The target is the molybdopterin synthase sulfur carrier subunit from Verrucomicrobiota.

Target sequence: MEQMPIDIKVNFFSYFRDLTECESTVLHLPQGTNLDQALSVIRQQYPKMERMERSTLAAVDLEYVAKNHILKAGEEISLFPPVQGG

Starting nanobody (VHH), numbered sequentially along the chain: QVQLQESGGGLVQPGGSLRLSCAASGDISNFLELGWYRQSPGKQRELVATILPGDRTFHVYSVKGRFTISRENAKNAWYLQMNSLKPEDTGVYYCHAYLPRGVESWGQGTQVTVSS

Predicted structure:
């Protein structure tokens, strides 16, 4: 049997709001999905963010976690972009 | 237009403390992010900590437990308390404000040097 999916809110900060044209979205992910896998799903849905992958900071419930952190229903991913030249 | 000015940087020994202040010259009451960034020699500017609406805060892993970002509701200012400083914390620290419709402001930077 496949596991029930979980809902994960994703918050976009700084100029990621402009690139995605939203402040947040919700991912529907398989139970057992880790942060790194969720980040790949986000990049597929928002391809303009792909060029910034190496410098994007990701937090879960505003805490820095390892990329292999297993997501739990109700957790929120927050994405902070690298500083643009200016 | 909002202008930002940092203060409080300096030279300190490892294990020491500094408190950075950022003063804003315009209305920031509708902020989306009030933050501190730093730039070490030869590296890109990176986030250190940020304040979000509702007084929620985020600190990057390398400073968590040592640095604390804060603000005072009655003042147009926010702060970075830096404790247990390490040589790797050396750099120029910039305050940052992100406002609605993509409006972004940066300070000019204040030098923090942690050296014996």
């Amino acid at each position: 049997m496949e596991q029930m999916p979980i809902d994960i809110k994703v918050n976009f900060f700084s100029y990621f709001r402009d690139l995605t044209e939203c402040e947040s979205t919700v991912l529907h992910l398989p139970q057992g999905t880790n942060l790194d896998q969720a980040l790949s799903v986000i990049r597929q849905q928002y391809p303009k963010m792909e060029r910034m992958e190496r410098s994007t900071l990701a937090a879960v419930d505003l805490e820095y976690v390892a990329k292999n952190h297993i997501l739990k229903a109700g957790e929120e991913i927050s994405l902070f972009p690298p500083v643009q030249g200016g | 237009q909002v202008q930002l000015q940092e203060s409080g940087g300096g030279l300190v020994q490892p294990g020491g403390s500094l408190r950075l202040s950022c003063a804003a010259s315009g209305d920031i009451s509708n902020f989306l992010e009030l933050g501190w960034y730093r730039q070490s020699p030869g590296k890109q500017r990176e986030l250190v900590a940020t304040i979000l609406p509702g007084d929620r805060t985020f600190h990057v892993y390398s400073v968590k437990g040592r640095f604390t970002i804060s603000r005072e509701n009655a003042k147009n200012a926010w702060y970075l308390q830096m404790n247990s400083l390490k040589p790797e914390d050396t750099g120029v620290y910039y305050c940052h404000a992100y406002l609605p419709r993509g409006v972004e402001s940066w300070g000019q930077g204040t030098q923090v040097t942690v050296s014996s």

All structures and binding effects described here are computed predictions, not experimental measurements.

## Mutant 1: L32W and Y98F

Our model suggests that L32W with Y98F enhances recognition of the target. In CDR1, Trp32 replaces leucine against the target's helical Arg17, offering a broad aromatic face that suits arginine. In CDR3, Phe98 still touches target Ser14 but gives up tyrosine's hydrogen bond to its backbone.

The binder's framework gains backbone hydrogen bonds from Arg45 to target Gln84 and from Leu47 to target Pro82, while its Gln44 takes over from Tyr37 and Arg45 against target Val83. Binder Glu33 loses its salt bridge to Arg17. This pair alone cannot apportion the credit, and both mutations carry forward.

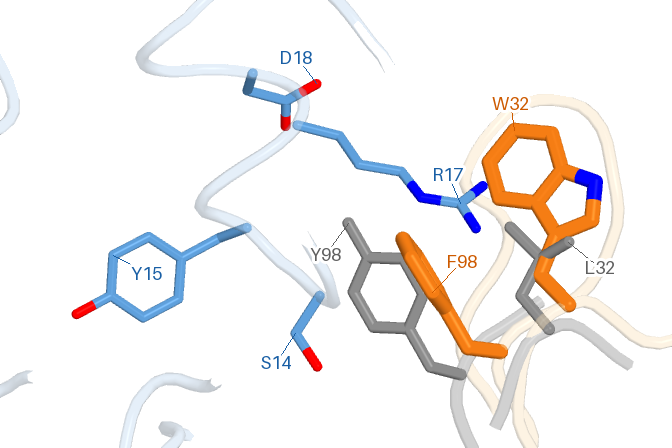
L32W and Y98F near target Ser14, Tyr15, Arg17 and Asp18, with old side chains gray, new ones orange and target residues blue. Dashes in these pictures mark polar contacts in a single prediction; the text counts only contacts that most of the models share.

## Mutant 2: T50L

The T50L variant is a keeper, predicted to bind better than the best design so far. Both threonine and leucine at this CDR2 position rest against Phe80, on a target strand, and binder Leu47 now leaves that ring. A longer, wholly nonpolar side chain probably covers the phenylalanine better. Leu50 joins Trp32 and Phe98 in the best design so far.

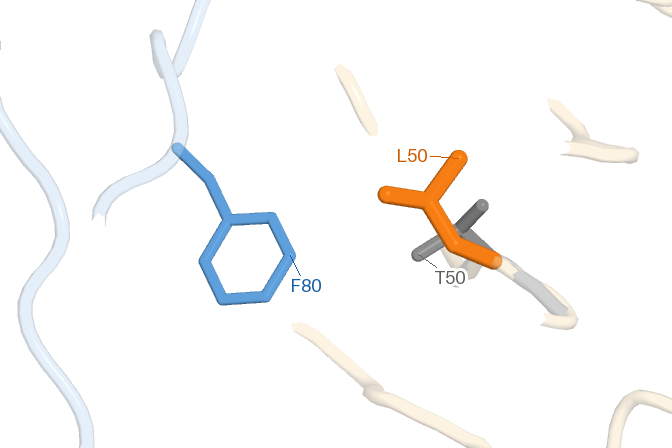
T50L beside target Phe80.

## Mutant 3: F58Y and F98H

Introduce F58Y with F98H and what you get is a steep decline in predicted binding, with no reliable placement on the target. Before the change, the binder's Phe58 in CDR2 lies across target Leu57, Ala59, Tyr64 and Phe80, and its Phe98 meets target Ser14 and Arg17. Both rings become more polar, which could be costly in a buried site, but either might be responsible. Neither is kept.

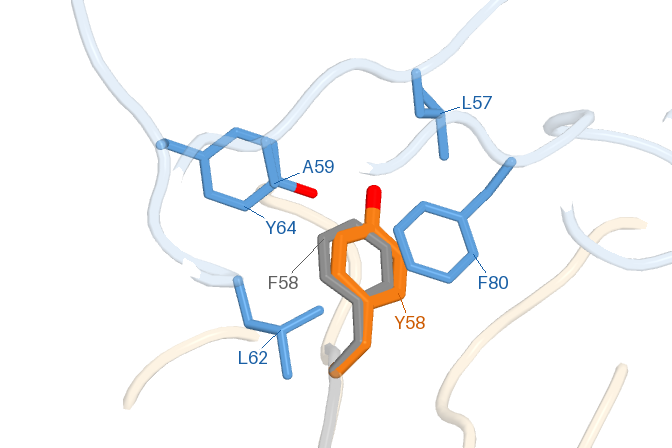
F58Y laid onto the earlier design's pose, with target Leu57, Ala59, Leu62, Tyr64 and Phe80.

## Mutant 4: W32R and L50F

Our model suggests that W32R with L50F severely hinders recognition, so both are discarded. Binder Arg32 forms a salt bridge with target Glu23, but puts a positive charge near target Arg17, where tryptophan sat. Phe50 keeps the contact with target Phe80, while the binder's Leu52 loses that ring and its Phe58 loses target Leu57. Binder Glu33 trades a hydrogen bond to target Ser14 for a salt bridge with Arg17. Charge repulsion and crowding are both plausible causes.

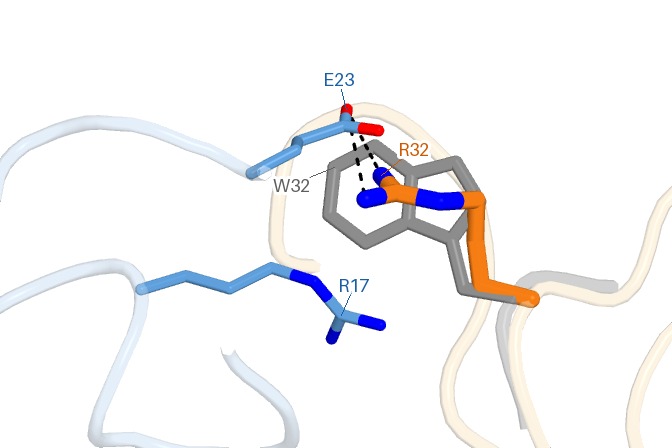
W32R with target Arg17 and Glu23.

## Mutant 5: E33L and F58I

The E33L and F58I variant is dropped, as it is predicted to bind far worse and finds no convincing position on the target. Glu33, in the binder's CDR1, normally leans on target Phe13 and Ser14 and hydrogen-bonds to the serine, including its backbone. Leucine's side chain cannot make those bonds, and isoleucine lacks the flat ring that Phe58 spreads over the target's hydrophobic patch. Either loss could matter.

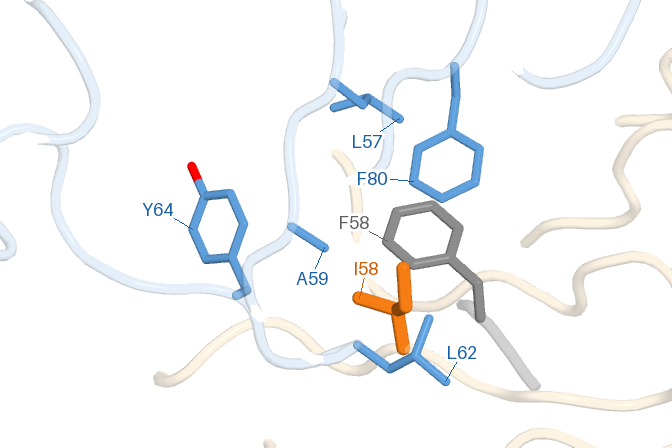
F58I among target Leu57, Ala59, Leu62, Tyr64 and Phe80.

## Mutant 6: E104S

Introduce E104S and what you get is essentially no shift in predicted binding. Neither glutamate nor serine at this CDR3 position makes lasting contact with the target, which probably explains why removing the charge matters so little. Glu104 stays.

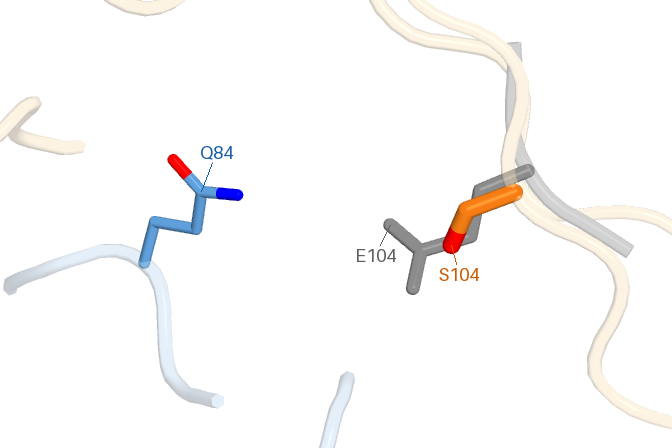
E104S, shown with target Gln84.

## Mutant 7: W32K and L50T

Our model suggests that W32K with L50T greatly weakens recognition, and neither carries forward. Binder Lys32 pairs with target Glu23 and abandons tryptophan's contact with target Arg17. Thr50 still touches target Phe80, binder Leu47 returns to that ring, and binder Phe58 picks up target Leu62. Since L50T undoes an earlier gain, lysine cannot take all the blame, but the new salt bridge does not rescue the pair.

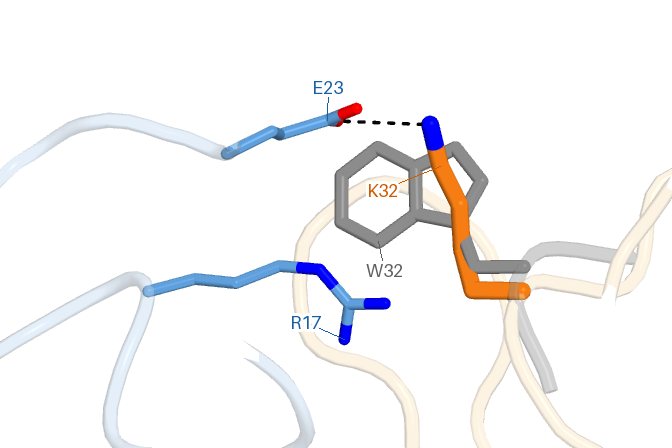
W32K with target Arg17 and Glu23.

## Mutant 8: E104L

The E104L variant brings no real gain or loss in predicted binding and is not adopted. Like glutamate, leucine at binder position 104 forms no persistent contact with the target. Extra hydrophobicity seems of little use without a surface to lie against.

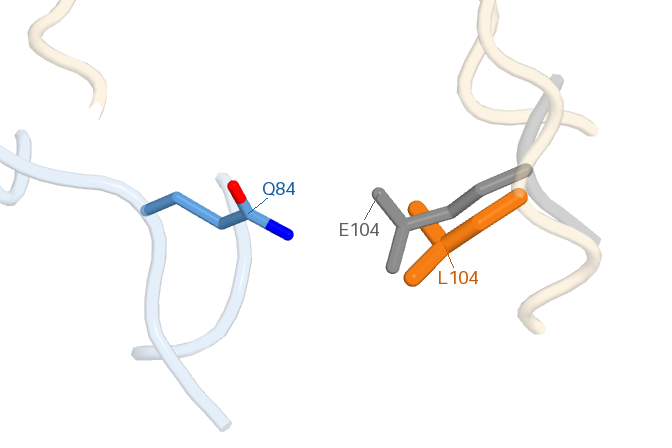
E104L, shown with target Gln84.

## Mutant 9: W32L

Introduce W32L and what you get is a decline in predicted binding, so Trp32 stays. Leucine still touches target Arg17, and binder Glu33 regains its salt bridge to that residue. This reversion isolates one mutation from mutant 1 and shows that tryptophan contributes in the current design. Its flat, electron-rich ring probably suits the arginine better than a small aliphatic side chain does.

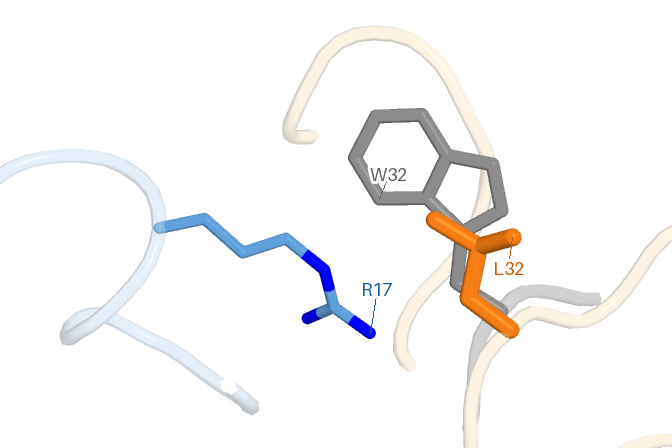
W32L beside target Arg17.

## Mutant 10: L52F

Our model suggests that L52F strongly impairs recognition, so Leu52 is retained. Phenylalanine at this CDR2 position touches the same target residues as leucine: Phe13, Leu62 and Phe80. The losses appear elsewhere. Binder Glu33 gives up a hydrogen bond to target Ser14, while target Tyr64 loses a backbone hydrogen bond with binder His59 and its contact with binder Lys64. The larger ring may fit poorly and nudge the surrounding interface out of place.

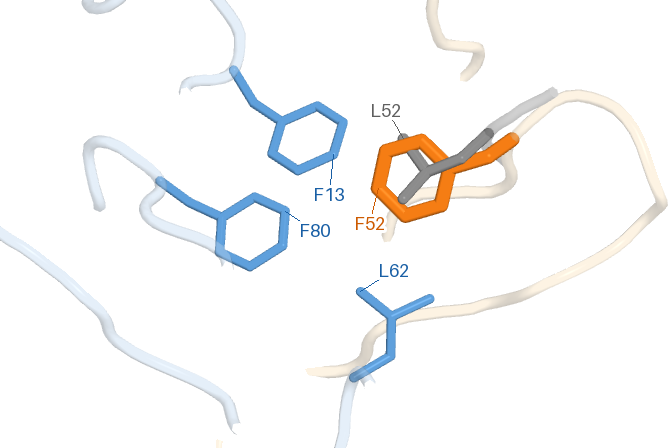
L52F among target Phe13, Leu62 and Phe80.

## Mutant 11: E33Y and F98I

The E33Y and F98I variant is rejected, with much poorer predicted binding and no dependable bound arrangement. Both binder positions ordinarily meet target Ser14. Tyrosine replaces the hydrogen-bonding carboxylate of Glu33 with a bulky ring, while isoleucine removes the ring that Phe98 holds against Ser14 and target Arg17. Their effects cannot be separated here.

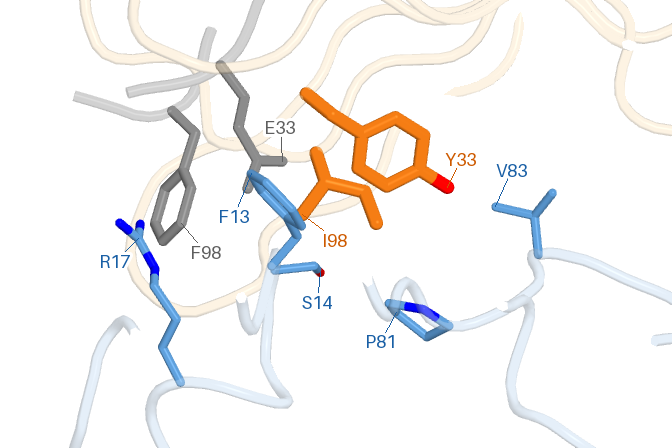
E33Y and F98I with target Phe13, Ser14, Arg17, Pro81 and Val83.

## Mutant 12: F98W

Introduce F98W and predicted binding stays about where it was. Binder Trp98 keeps the contact with target Ser14 and reaches target Tyr15 in place of Arg17, which forms a salt bridge with binder Glu33. The site appears to have room for a larger ring, with the exchanged contacts roughly balancing. Phe98 remains.

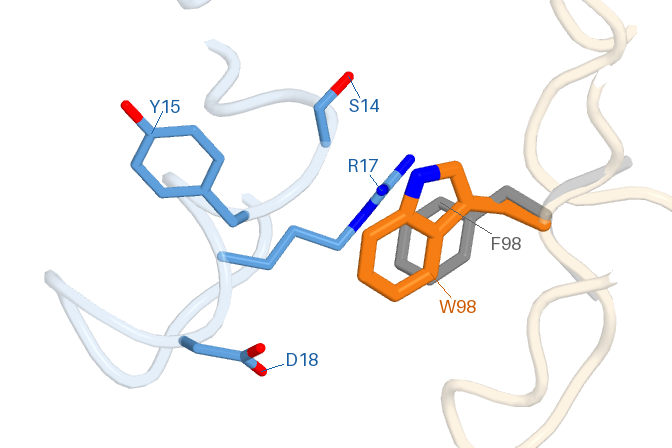
F98W near target Ser14, Tyr15, Arg17 and Asp18.

## Mutant 13: L52W and F98S

Our model suggests that L52W with F98S sharply reduces recognition, leaving the binder's placement unresolved. Tryptophan adds even more bulk than phenylalanine where binder Leu52 fits among target Phe13, Leu62 and Phe80. Serine removes the ring that meets target Ser14 and Arg17. Crowding at position 52 would agree with mutant 10, although F98S may also contribute. Both are discarded.

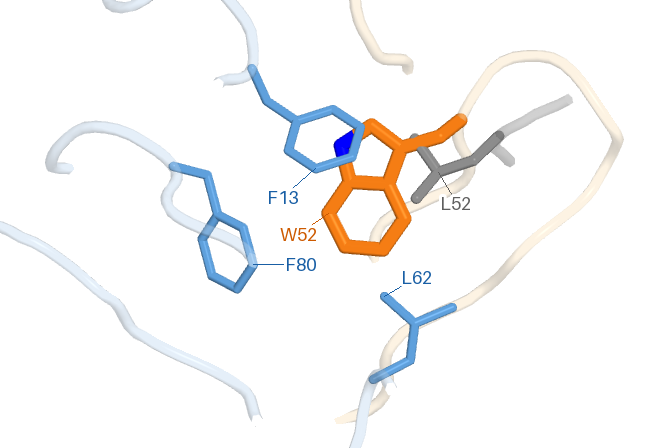
L52W among target Phe13, Leu62 and Phe80.

## Mutant 14: W32S and F98Y

The W32S and F98Y variant is predicted to bind worse and is set aside. Binder Ser32 only grazes target Arg17, and Tyr98 touches target Ser14 without phenylalanine's contact to the arginine. The salt bridge from binder Glu33 to Arg17 returns. Reduced cover over the arginine is a plausible cause, but the pair does not tell us whether tyrosine alone is harmful.

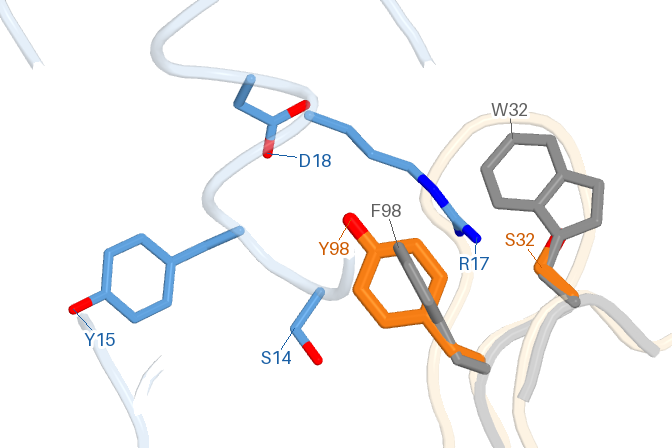
W32S and F98Y near target Ser14, Tyr15, Arg17 and Asp18.

## Mutant 15: E33L

Introduce E33L alone and what you get is a large fall in predicted binding, with no trustworthy model of the complex. This mutation is therefore enough to account for the outcome of mutant 5. Leucine could supply nonpolar contact with target Phe13, but cannot replace glutamate's hydrogen bonds to target Ser14. Those bonds likely anchor CDR1, and Glu33 stays.

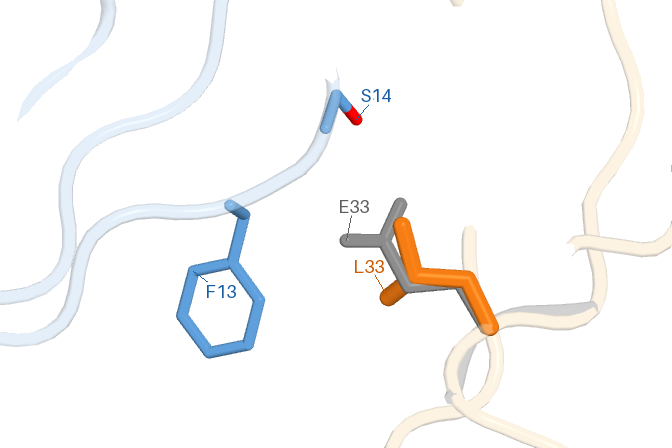
E33L laid onto the earlier design's pose, with target Phe13 and Ser14.

## Mutant 16: W32E

Our model suggests that W32E hinders recognition, and it is not kept. Binder Glu32 and Glu33 both form salt bridges with target Arg17, but Glu32 also sits near the like-charged target Glu23. With opposite charges so close together on the target, a charged side chain here risks repulsion from one of them. Neutral tryptophan avoids that conflict and probably covers the arginine better.

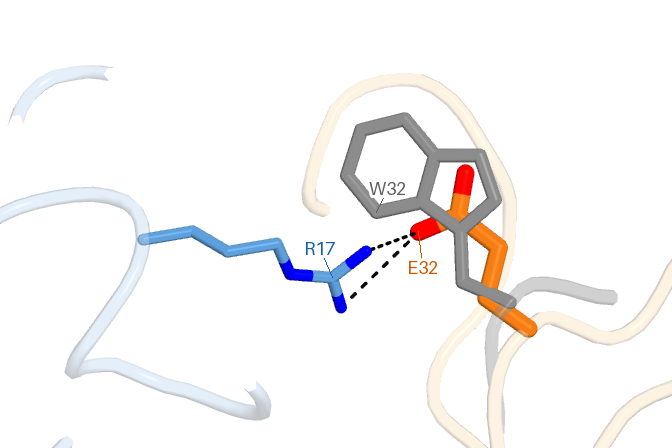
W32E beside target Arg17.

## Mutant 17: F58M

The F58M variant is dropped, with far weaker predicted binding and no well-defined position on the target. Methionine is hydrophobic, but its flexible chain lacks the flat surface that binder Phe58 presents to target Leu57, Ala59, Tyr64 and Phe80. This single mutation suggests that shape matters here as well as hydrophobicity.

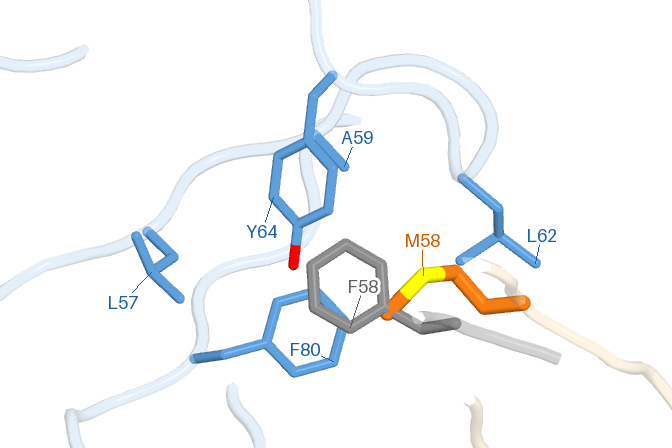
F58M among target Leu57, Ala59, Leu62, Tyr64 and Phe80.

## What this target wants from a binder

The best design overall is mutant 2, carrying L32W, T50L and Y98F. It is predicted to bind far better than the starting nanobody, with moderate confidence in the modelled interface.

Final sequence: QVQLQESGGGLVQPGGSLRLSCAASGDISNFWELGWYRQSPGKQRELVALILPGDRTFHVYSVKGRFTISRENAKNAWYLQMNSLKPEDTGVYYCHAFLPRGVESWGQGTQVTVSS

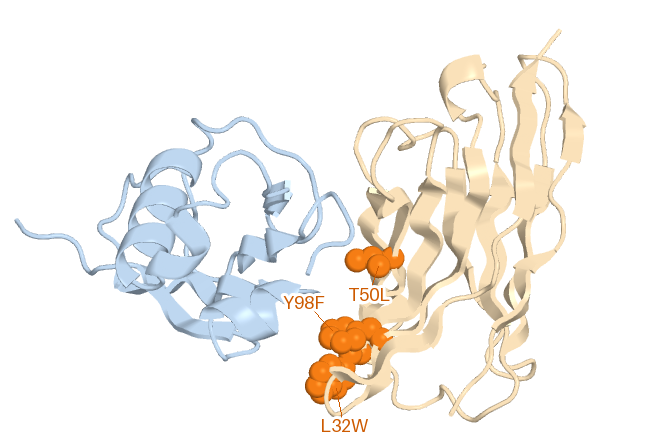
The whole final complex, with the target pale blue, the binder pale orange and side chains that differ from the start as orange spheres.

The predictions favor closely fitted nonpolar side chains in CDR2 over the target's hydrophobic patch: leucine at 50 against Phe80, leucine at 52 among Phe13, Leu62 and Phe80, and phenylalanine at 58 across Leu57, Ala59, Tyr64 and Phe80. Around target Ser14 and Arg17, they favor glutamate at 33 for hydrogen bonding, tryptophan at 32, and phenylalanine or tryptophan at 98.

Further modelled contacts join the binder's Arg45 and Leu47 backbone to target Gln84 and Pro82, and its His59, Tyr61 and Lys64 to the target loop holding Glu63 and Tyr64, though none of these residues is varied. Binder position 104 tolerates both replacements tried.

The predictions argue against smaller or charged side chains at 32, larger rings at 52, and giving up Glu33 or Phe58. They also give no reason to chase salt bridges with target Arg17 or Glu23, since no mutant that gains one improves on the best design so far.